# Edits to an antibody Fv modelled against a Pseudoxanthomonas histidine kinase

Target, a Pseudoxanthomonas histidine kinase (possibly a single domain): MSRPQDEELLLHELRNRINMIGFALHAYRRDQDPAHLDELHDAYEAAVDLLGRLDSHRRPAPKGGSAETPRPTGQA

Starting Fv: VH: QVQLVQSGAEVKKPGASVKVSCKASGYLSKDSKIHWVRQAPGQRLEWMGWILFYFGLTRYSQKFQDRVTITRDTSTTTAYMELSSLRSEDTAVYYCALSSTGDSGHGMPIWGQGTMVTVSS VL: DIVMTQSPDSLAVSLGERATINCKSSQSLFVPNRGKNYLAWYQQKPGQPPNLLIYWASTRASGVPDRFSGSGSGTDFTLTISSLQAEDVAVYYCHQSYGRTLTFGGGTKVEIK

The two are predicted to dock like this:
Amino acid sequence: MSRPQDEELLLHELRNRINMIGFALHAYRRDQDPAHLDELHDAYEAAVDLLGRLDSHRRPAPKGGSAETPRPTGQA
Amino acid sequence: QVQLVQSGAEVKKPGASVKVSCKASGYLSKDSKIHWVRQAPGQRLEWMGWILFYFGLTRYSQKFQDRVTITRDTSTTTAYMELSSLRSEDTAVYYCALSSTGDSGHGMPIWGQGTMVTVSS
Amino acid sequence: DIVMTQSPDSLAVSLGERATINCKSSQSLFVPNRGKNYLAWYQQKPGQPPNLLIYWASTRASGVPDRFSGSGSGTDFTLTISSLQAEDVAVYYCHQSYGRTLTFGGGTKVEIK
């Protein structure tokens, strides 16, 4: 069972990644450096990972069964 | 102009970890990156990774990605590099360096003084 | 990783003479959207951190003397010291920031003949 402090840290980090996506997009629109798109993509992948970890913190355990979960695979 | 001041020399045994700090004097903009670069005696410069300081996003060299962790503390304007599972081959000077524009094309105009890490049994 | 190859490994030049250092990358460093090559040159003296000399292949960093110039594009780059001075004895490194990971050349040691 996760603590509320752990969830708050994940939410803080998720907000930070969203803000970075916005920052990178604006930087790219200004100067056209493709490095900003690479950084934007990295921030997006991190945000998706954080969303998955937050979803795990909030989901109750499945009732009455051993549901087969997929093997974890990292999303890049 | 921003200055980077690194923590002092370290002597470590194989298998240990080392954490080097890099404190920036002055303001770092949102596009500032702190890079970590090492140099073994008589060898070339070797880029280890960077952290986009404000946002905390990191990128690592493939060589080091399994053993290096780069972090920062925004309240003290300090970046950290931790290298684990040390071997004698990790004996080197470790530098932090700043991209003042965050633009990968500008190079790194500002460097810390270096931190000697010696790994010996 | 983009491989950066410098030549020569070392070079001895008389005071006041020209020093020429070559750097070749395993792929083009030219960014069309920017019109720039993401190639930099660093000078490193013993016991000191590297010092940025040139970025975007040919732009001198602030405070760098006019005798240092960079040229080249794509995969082939040159650092030229037009009139070598005693304080120019150092190791010189090329460096690319085009790829996702950054790499340095092997260095060129410049000495006075």

The site was largely helical. It comprised a hydrophobic patch at M20 and F23, an acidic stretch at E39 and D42, and a connecting turn from D31 to P34. Heavy-chain CDR-H1 and CDR-H2 covered the patch, basic residues from both chains met the acidic stretch, and CDR-L1 lay against the turn.

Binder residues carry the prefix H: (heavy) or L: (light), and target residues have none. Numbering is sequential along each chain. All structures and all effects on binding were computed rather than measured.

## 1. H:K30E + H:S100N + L:R34M

In the starting design, H:K30 rested on F23, H:S100 had no stable target contact, and L:R34 formed a salt bridge with D31 while touching D33. The mutant was predicted to be harmless but no better, and was not kept. H:E30 still met F23 and L:M34 still met D33. New hydrogen bonds, from H:H106 to D33 and L:N33 to Y28, may have offset the lost salt bridge.

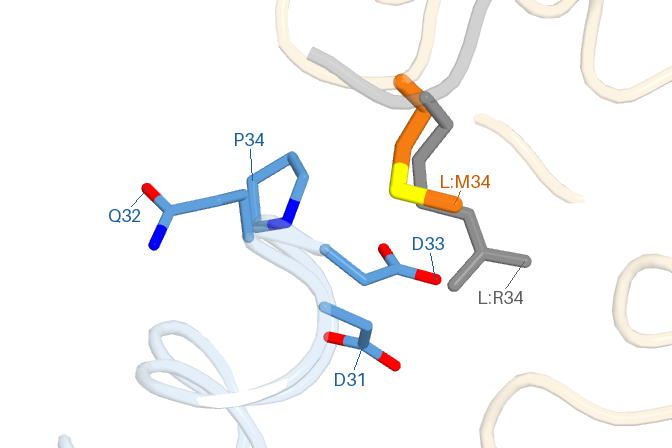
L:R34M beside D31, Q32, D33 and P34, with the old side chain gray, the new one orange and target residues blue. The close-ups each come from a single predicted structure, whose polar contacts are dashed; the discussion ignores those that don't recur across predictions.

## 2. H:F55L + H:R59Y + L:R100K

H:F55 lay against N19, M20 and F23, with backbone hydrogen bonds to N16 and R17, while H:R59 and L:R100 each paired with D42. These edits were predicted to be very harmful and were discarded. The mutant could not be placed reliably on the target. Removing the aromatic ring and disturbing the charge pairing at D42 may both have contributed.

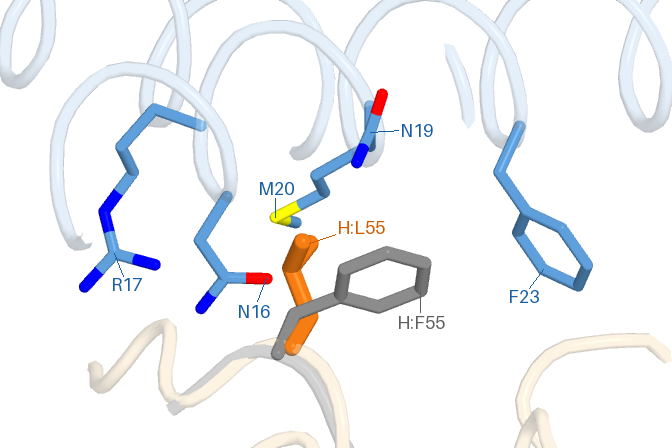
H:F55L overlaid on the earlier design's pose, near N19, M20 and F23.

## 3. H:T58P + L:P32S

Neither original residue contacted the target consistently. Predicted to be helpful, this mutant became the running best. The new residues also stayed off the target, but H:L57 reached R17, H:S104 hydrogen-bonded to D33, and H:D103 no longer sat near the like charge of D33. A change in loop shape is a plausible cause, although neither edit was tested alone.

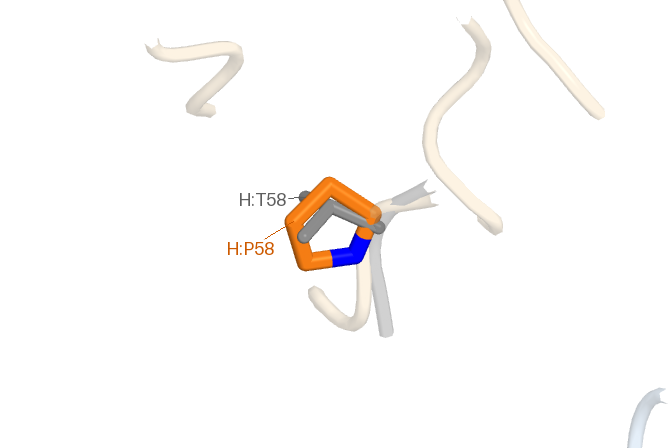
H:T58P, with no target residue close enough to be drawn.

## 4. H:D31Y + H:L52I + H:F55Y

H:D31 touched F23, H:L52 touched M20, and H:F55 covered both. The combination was predicted to be strongly harmful and was dropped. H:Y31 added contacts with R30 and H36, and H:I52 reached E39. However, H:Y55 lacked the backbone hydrogen bond to N16, H:S104 released D33, and H:D103 again approached that acid. The added hydroxyl or the altered branching may have fitted the patch poorly.

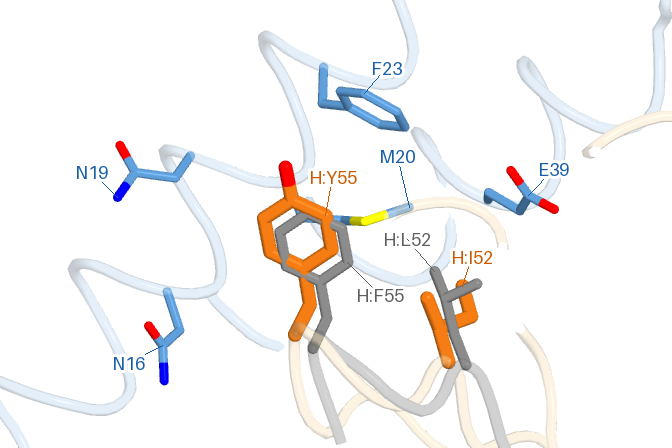
H:F55Y + H:L52I with N16, N19, M20, F23 and E39.

## 5. H:L52M

The leucine at H:52 sat against M20. Its replacement was predicted to be helpful and joined the running best. H:M52 kept M20 and extended to E39, although H:S104 and L:R34 lost polar interactions with D33. The flexible, unbranched methionine probably filled the space between M20 and E39 better.

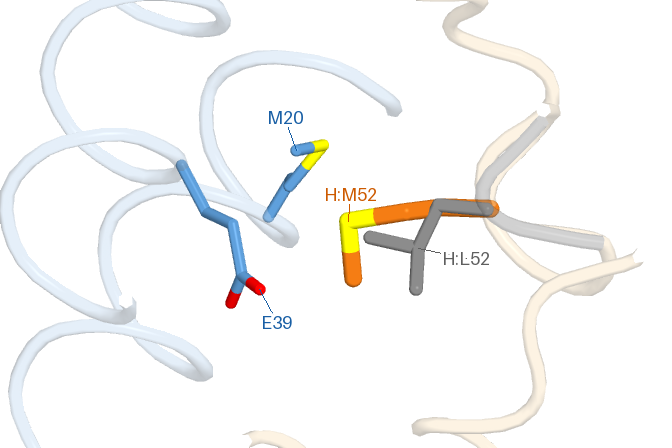
H:L52M with M20 and E39.

## 6. H:D31E + H:Y54T

H:D31 leaned on F23, whereas H:Y54 made no lasting contact. The pair was predicted to be harmless, without a gain, so the running best stood. The longer H:E31 retained F23 and formed a salt bridge with R30. Such a bridge may add little where water competes for the charges.

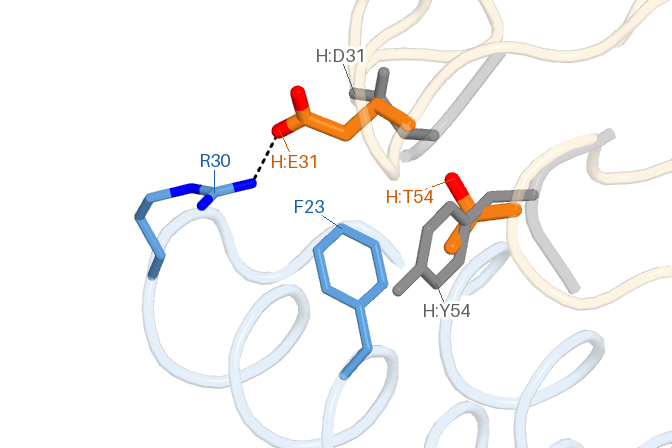
H:D31E + H:Y54T with F23 and R30.

## 7. H:F55W + H:D103N + L:V31G

H:F55 occupied the hydrophobic patch, H:D103 lay near D33, and L:V31 touched P34. The mutant was predicted to be very harmful and was set aside. H:W55 kept the same partners and H:N103 hydrogen-bonded to D33, but L:G31 lost P34 and the Fv shifted on the target. The bulkier ring or the missing valine may have outweighed the relief of charge repulsion.

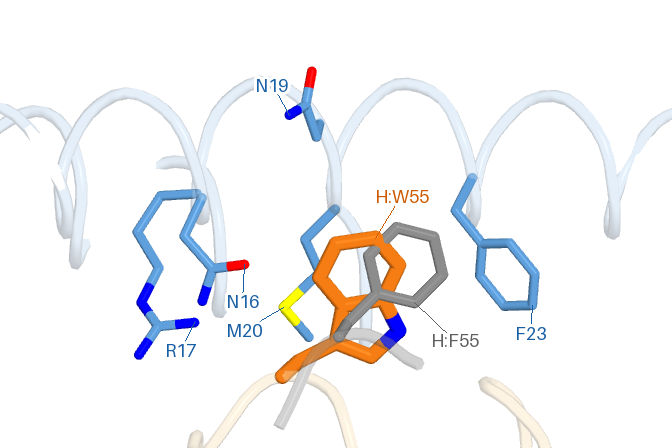
H:F55W with N16, R17, N19, M20 and F23.

## 8. H:D31E

This edit changed only the aspartate that touched F23. It was predicted to be harmless, with no clear advantage, and was not adopted. The salt bridge to R30 formed again, suggesting that it was easy to make but worth little by itself.

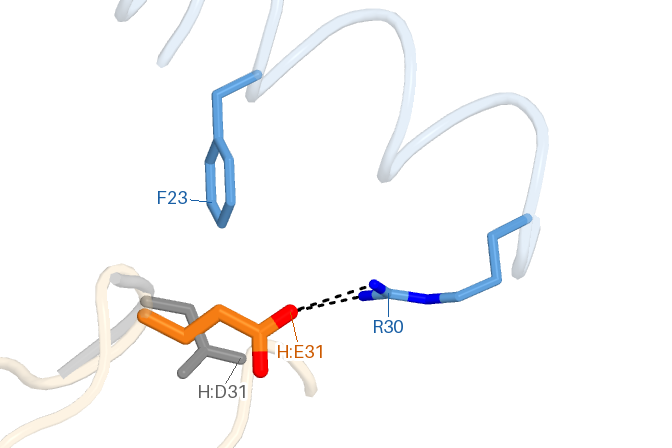
H:D31E with F23 and R30.

## 9. H:Y54S + H:F55I + L:Y38R

H:Y54 had no regular partner, H:F55 covered M20 and F23, and L:Y38 lay against D33 and hydrogen-bonded to it. Together the edits were predicted to be severely harmful, and none was kept. No dependable binding mode emerged. Losing aromatic contacts at both the patch and the turn is a possible reason.

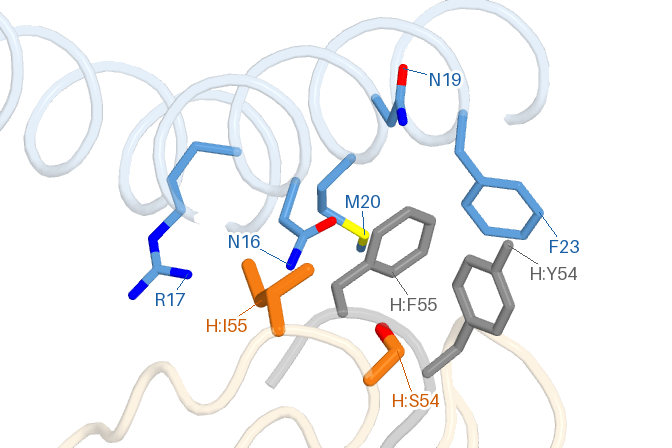
H:F55I + H:Y54S with N16, R17, N19, M20 and F23.

## 10. H:G56A + H:R59H + L:R34W

H:G56 grazed R17, H:R59 paired with D42, and L:R34 touched D33 and hydrogen-bonded to the D31 backbone. Predicted to be very harmful, the mutant was rejected. Its position on the target was uncertain. Removing arginines that faced acidic residues probably cost attraction, and alanine may have strained CDR-H2.

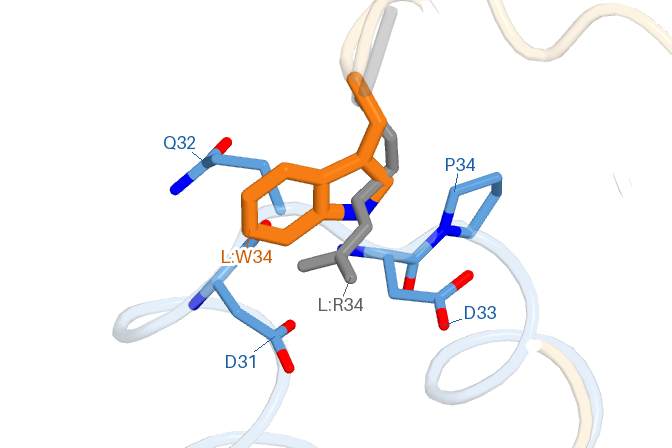
L:R34W overlaid on the earlier design's pose, near D31, Q32, D33 and P34.

## 11. H:K33Y + H:F55L

H:K33 formed a salt bridge with E39, and H:F55 sat on N19, M20 and F23. The running best was retained, as this pair was predicted to be strongly harmful. The complex was too uncertain for contacts to be assigned. The lost charge, the lost phenylalanine ring or both could have been responsible.

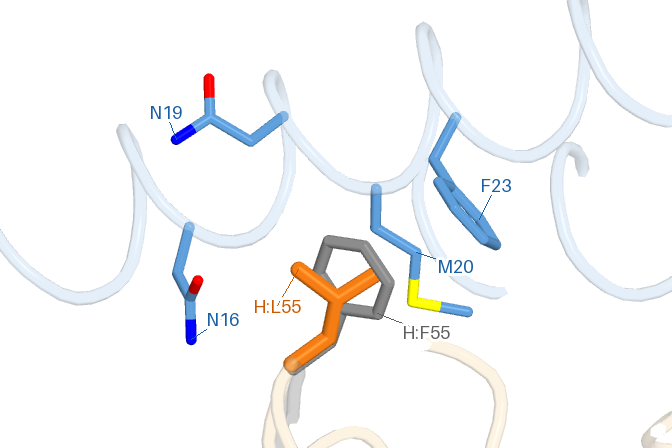
H:F55L overlaid on the earlier design's pose, with N16, N19, M20 and F23.

## 12. H:F55Y + H:L57F + L:Y38L

H:F55 covered the patch, H:L57 nestled among R17, M20, D42, A43 and A46, and L:Y38 hydrogen-bonded to D33. This set was predicted to be very harmful and was not carried forward. Modelling gave no trustworthy placement. The larger CDR-H2 residues may have crowded the helices, and leucine at L:38 could not supply the tyrosine's hydrogen bond.

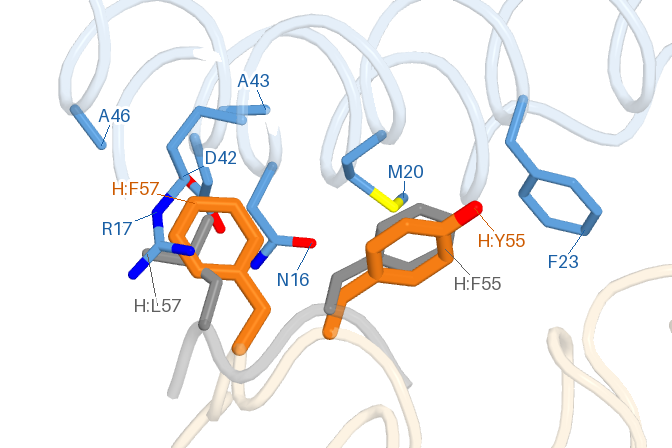
H:L57F + H:F55Y with R17, M20, F23, D42, A43 and A46.

## 13. H:M52Y + L:N33H

H:M52 spanned M20 and E39, while L:N33 touched Q32 and hydrogen-bonded to its backbone. The mutant was predicted to be highly harmful and was discarded. H:Y52 gained a hydrogen bond to D42, but the H:K33 salt bridge to E39 disappeared, as did the bond from L:33 to Q32. H:F55 also lost N19, and H:L57 lost A43. The rigid tyrosine may have displaced its neighbours, though its effect was not isolated.

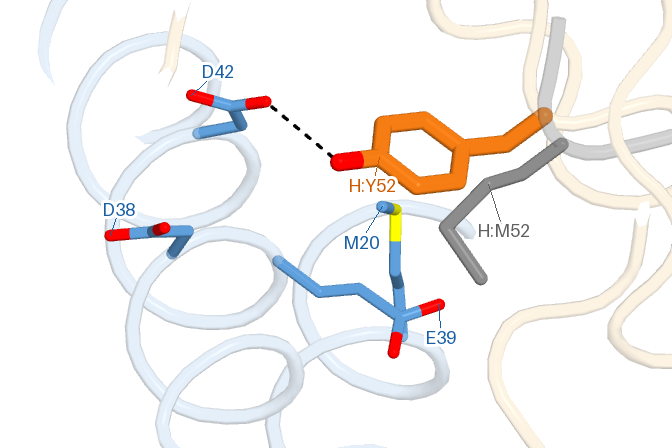
H:M52Y with M20, D38, E39 and D42.

## 14. H:Y54T

H:Y54 had no persistent contact with the target. Threonine there was predicted to be harmless, and the running best was unchanged. H:T54 likewise found no partner, and L:R34 lost its hydrogen bond to the D31 backbone. This aromatic ring apparently contributed little.

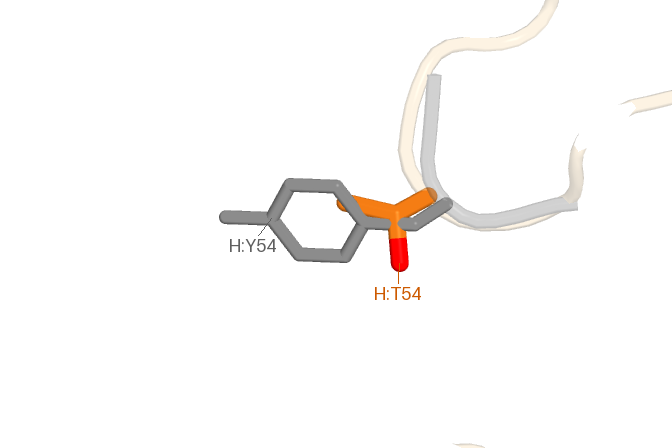
H:Y54T, with no target residue close enough to be drawn.

## 15. H:G56N

H:G56 only brushed R17. The edit was predicted to be harmful and was dropped. H:N56 made a backbone hydrogen bond to R17, and both H:S104 and L:R34 gained polar interactions with D33, so the contacts did not explain the result. The loop may need a backbone conformation that glycine adopts most easily.

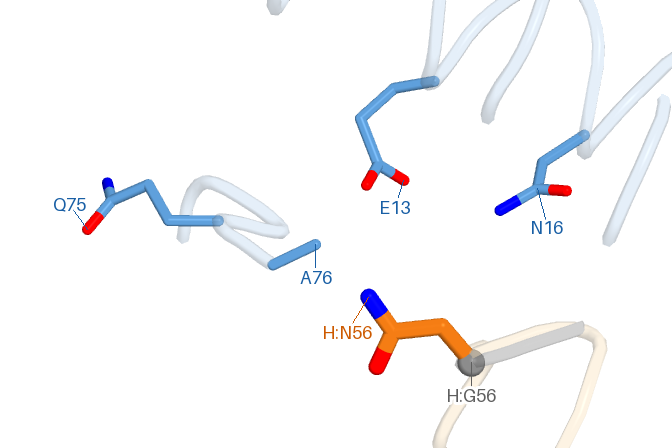
H:G56N with E13, N16, Q75 and A76.

## 16. H:L57M

H:L57 contacted R17, M20, D42, A43 and A46. Methionine was predicted to be harmless but no improvement, so leucine stayed. H:M57 kept all those partners except A43, suggesting that another aliphatic side chain of similar size could serve.

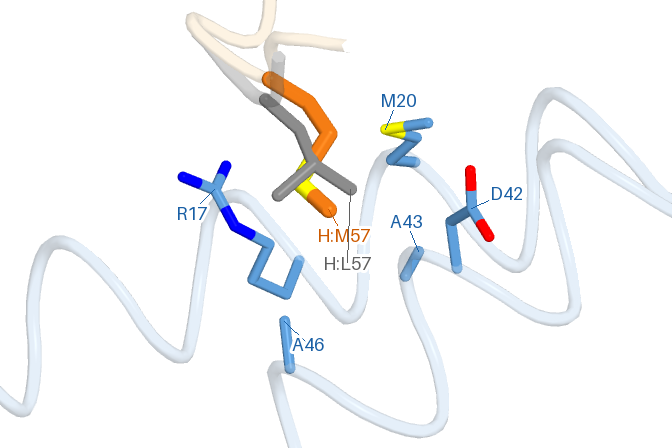
H:L57M with R17, M20, D42, A43 and A46.

## 17. H:D31E + H:Y54T + H:S100G

H:D31 touched F23, while H:Y54 and H:S100 had no stable partners. The combination was predicted to be helpful and became the running best. H:E31 paired with R30. At D33, H:H106 gained a hydrogen bond, L:R34 gained a salt bridge, and H:D103 was no longer close. Because the first two edits were neutral in mutant 6, the gain pointed to H:S100G, at least in their presence. The glycine made no steady contact itself and may have let CDR-H3 rearrange.

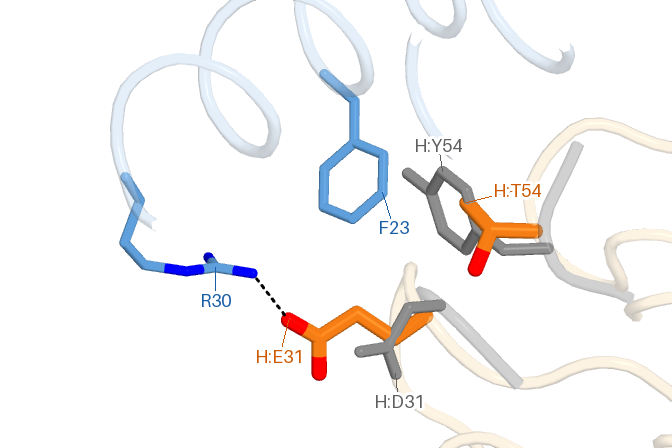
H:D31E + H:Y54T with F23 and R30.

## Final design and preferences of the site

Mutant 17 was the best overall and was predicted to bind far better than the starting Fv. It carried H:D31E + H:L52M + H:Y54T + H:T58P + H:S100G + L:P32S.

Final Fv: VH: QVQLVQSGAEVKKPGASVKVSCKASGYLSKESKIHWVRQAPGQRLEWMGWIMFTFGLPRYSQKFQDRVTITRDTSTTTAYMELSSLRSEDTAVYYCALSGTGDSGHGMPIWGQGTMVTVSS VL: DIVMTQSPDSLAVSLGERATINCKSSQSLFVSNRGKNYLAWYQQKPGQPPNLLIYWASTRASGVPDRFSGSGSGTDFTLTISSLQAEDVAVYYCHQSYGRTLTFGGGTKVEIK

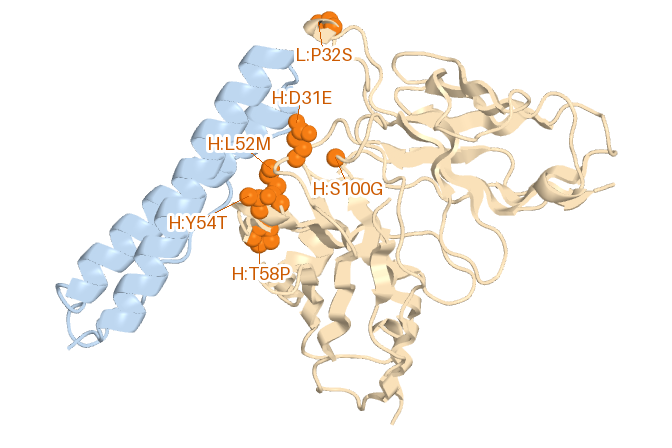
The whole final complex, with the target pale blue, the binder pale orange and side chains that differ from the start as orange spheres.

Over M20 and F23, the predictions favored a closely fitted hydrophobic surface: methionine at H:52, phenylalanine at H:55 and leucine or methionine at H:57, with glycine at H:56. H:K30 and H:E31 flanked F23 at more tolerant positions. For the acidic stretch, the favored designs kept positive charges, with H:K33 facing E39 and H:R59 and L:R100 facing D42. At the turn they placed L:V31 on P34, L:N33 at the Q32 backbone, and the hydrogen-bond donors L:Y38, L:R34 and H:H106 around D33, although methionine at L:34 was tolerated in one combination.

The predictions argued against replacing H:F55, putting an aromatic ring at H:52 or H:57, or removing the charges facing E39 and D42, though each was tested only alongside other edits. Extra hydrogen bonds and salt bridges did not reliably help. The modelled gains came instead from a modest change in packing and from loop edits outside the direct contacts.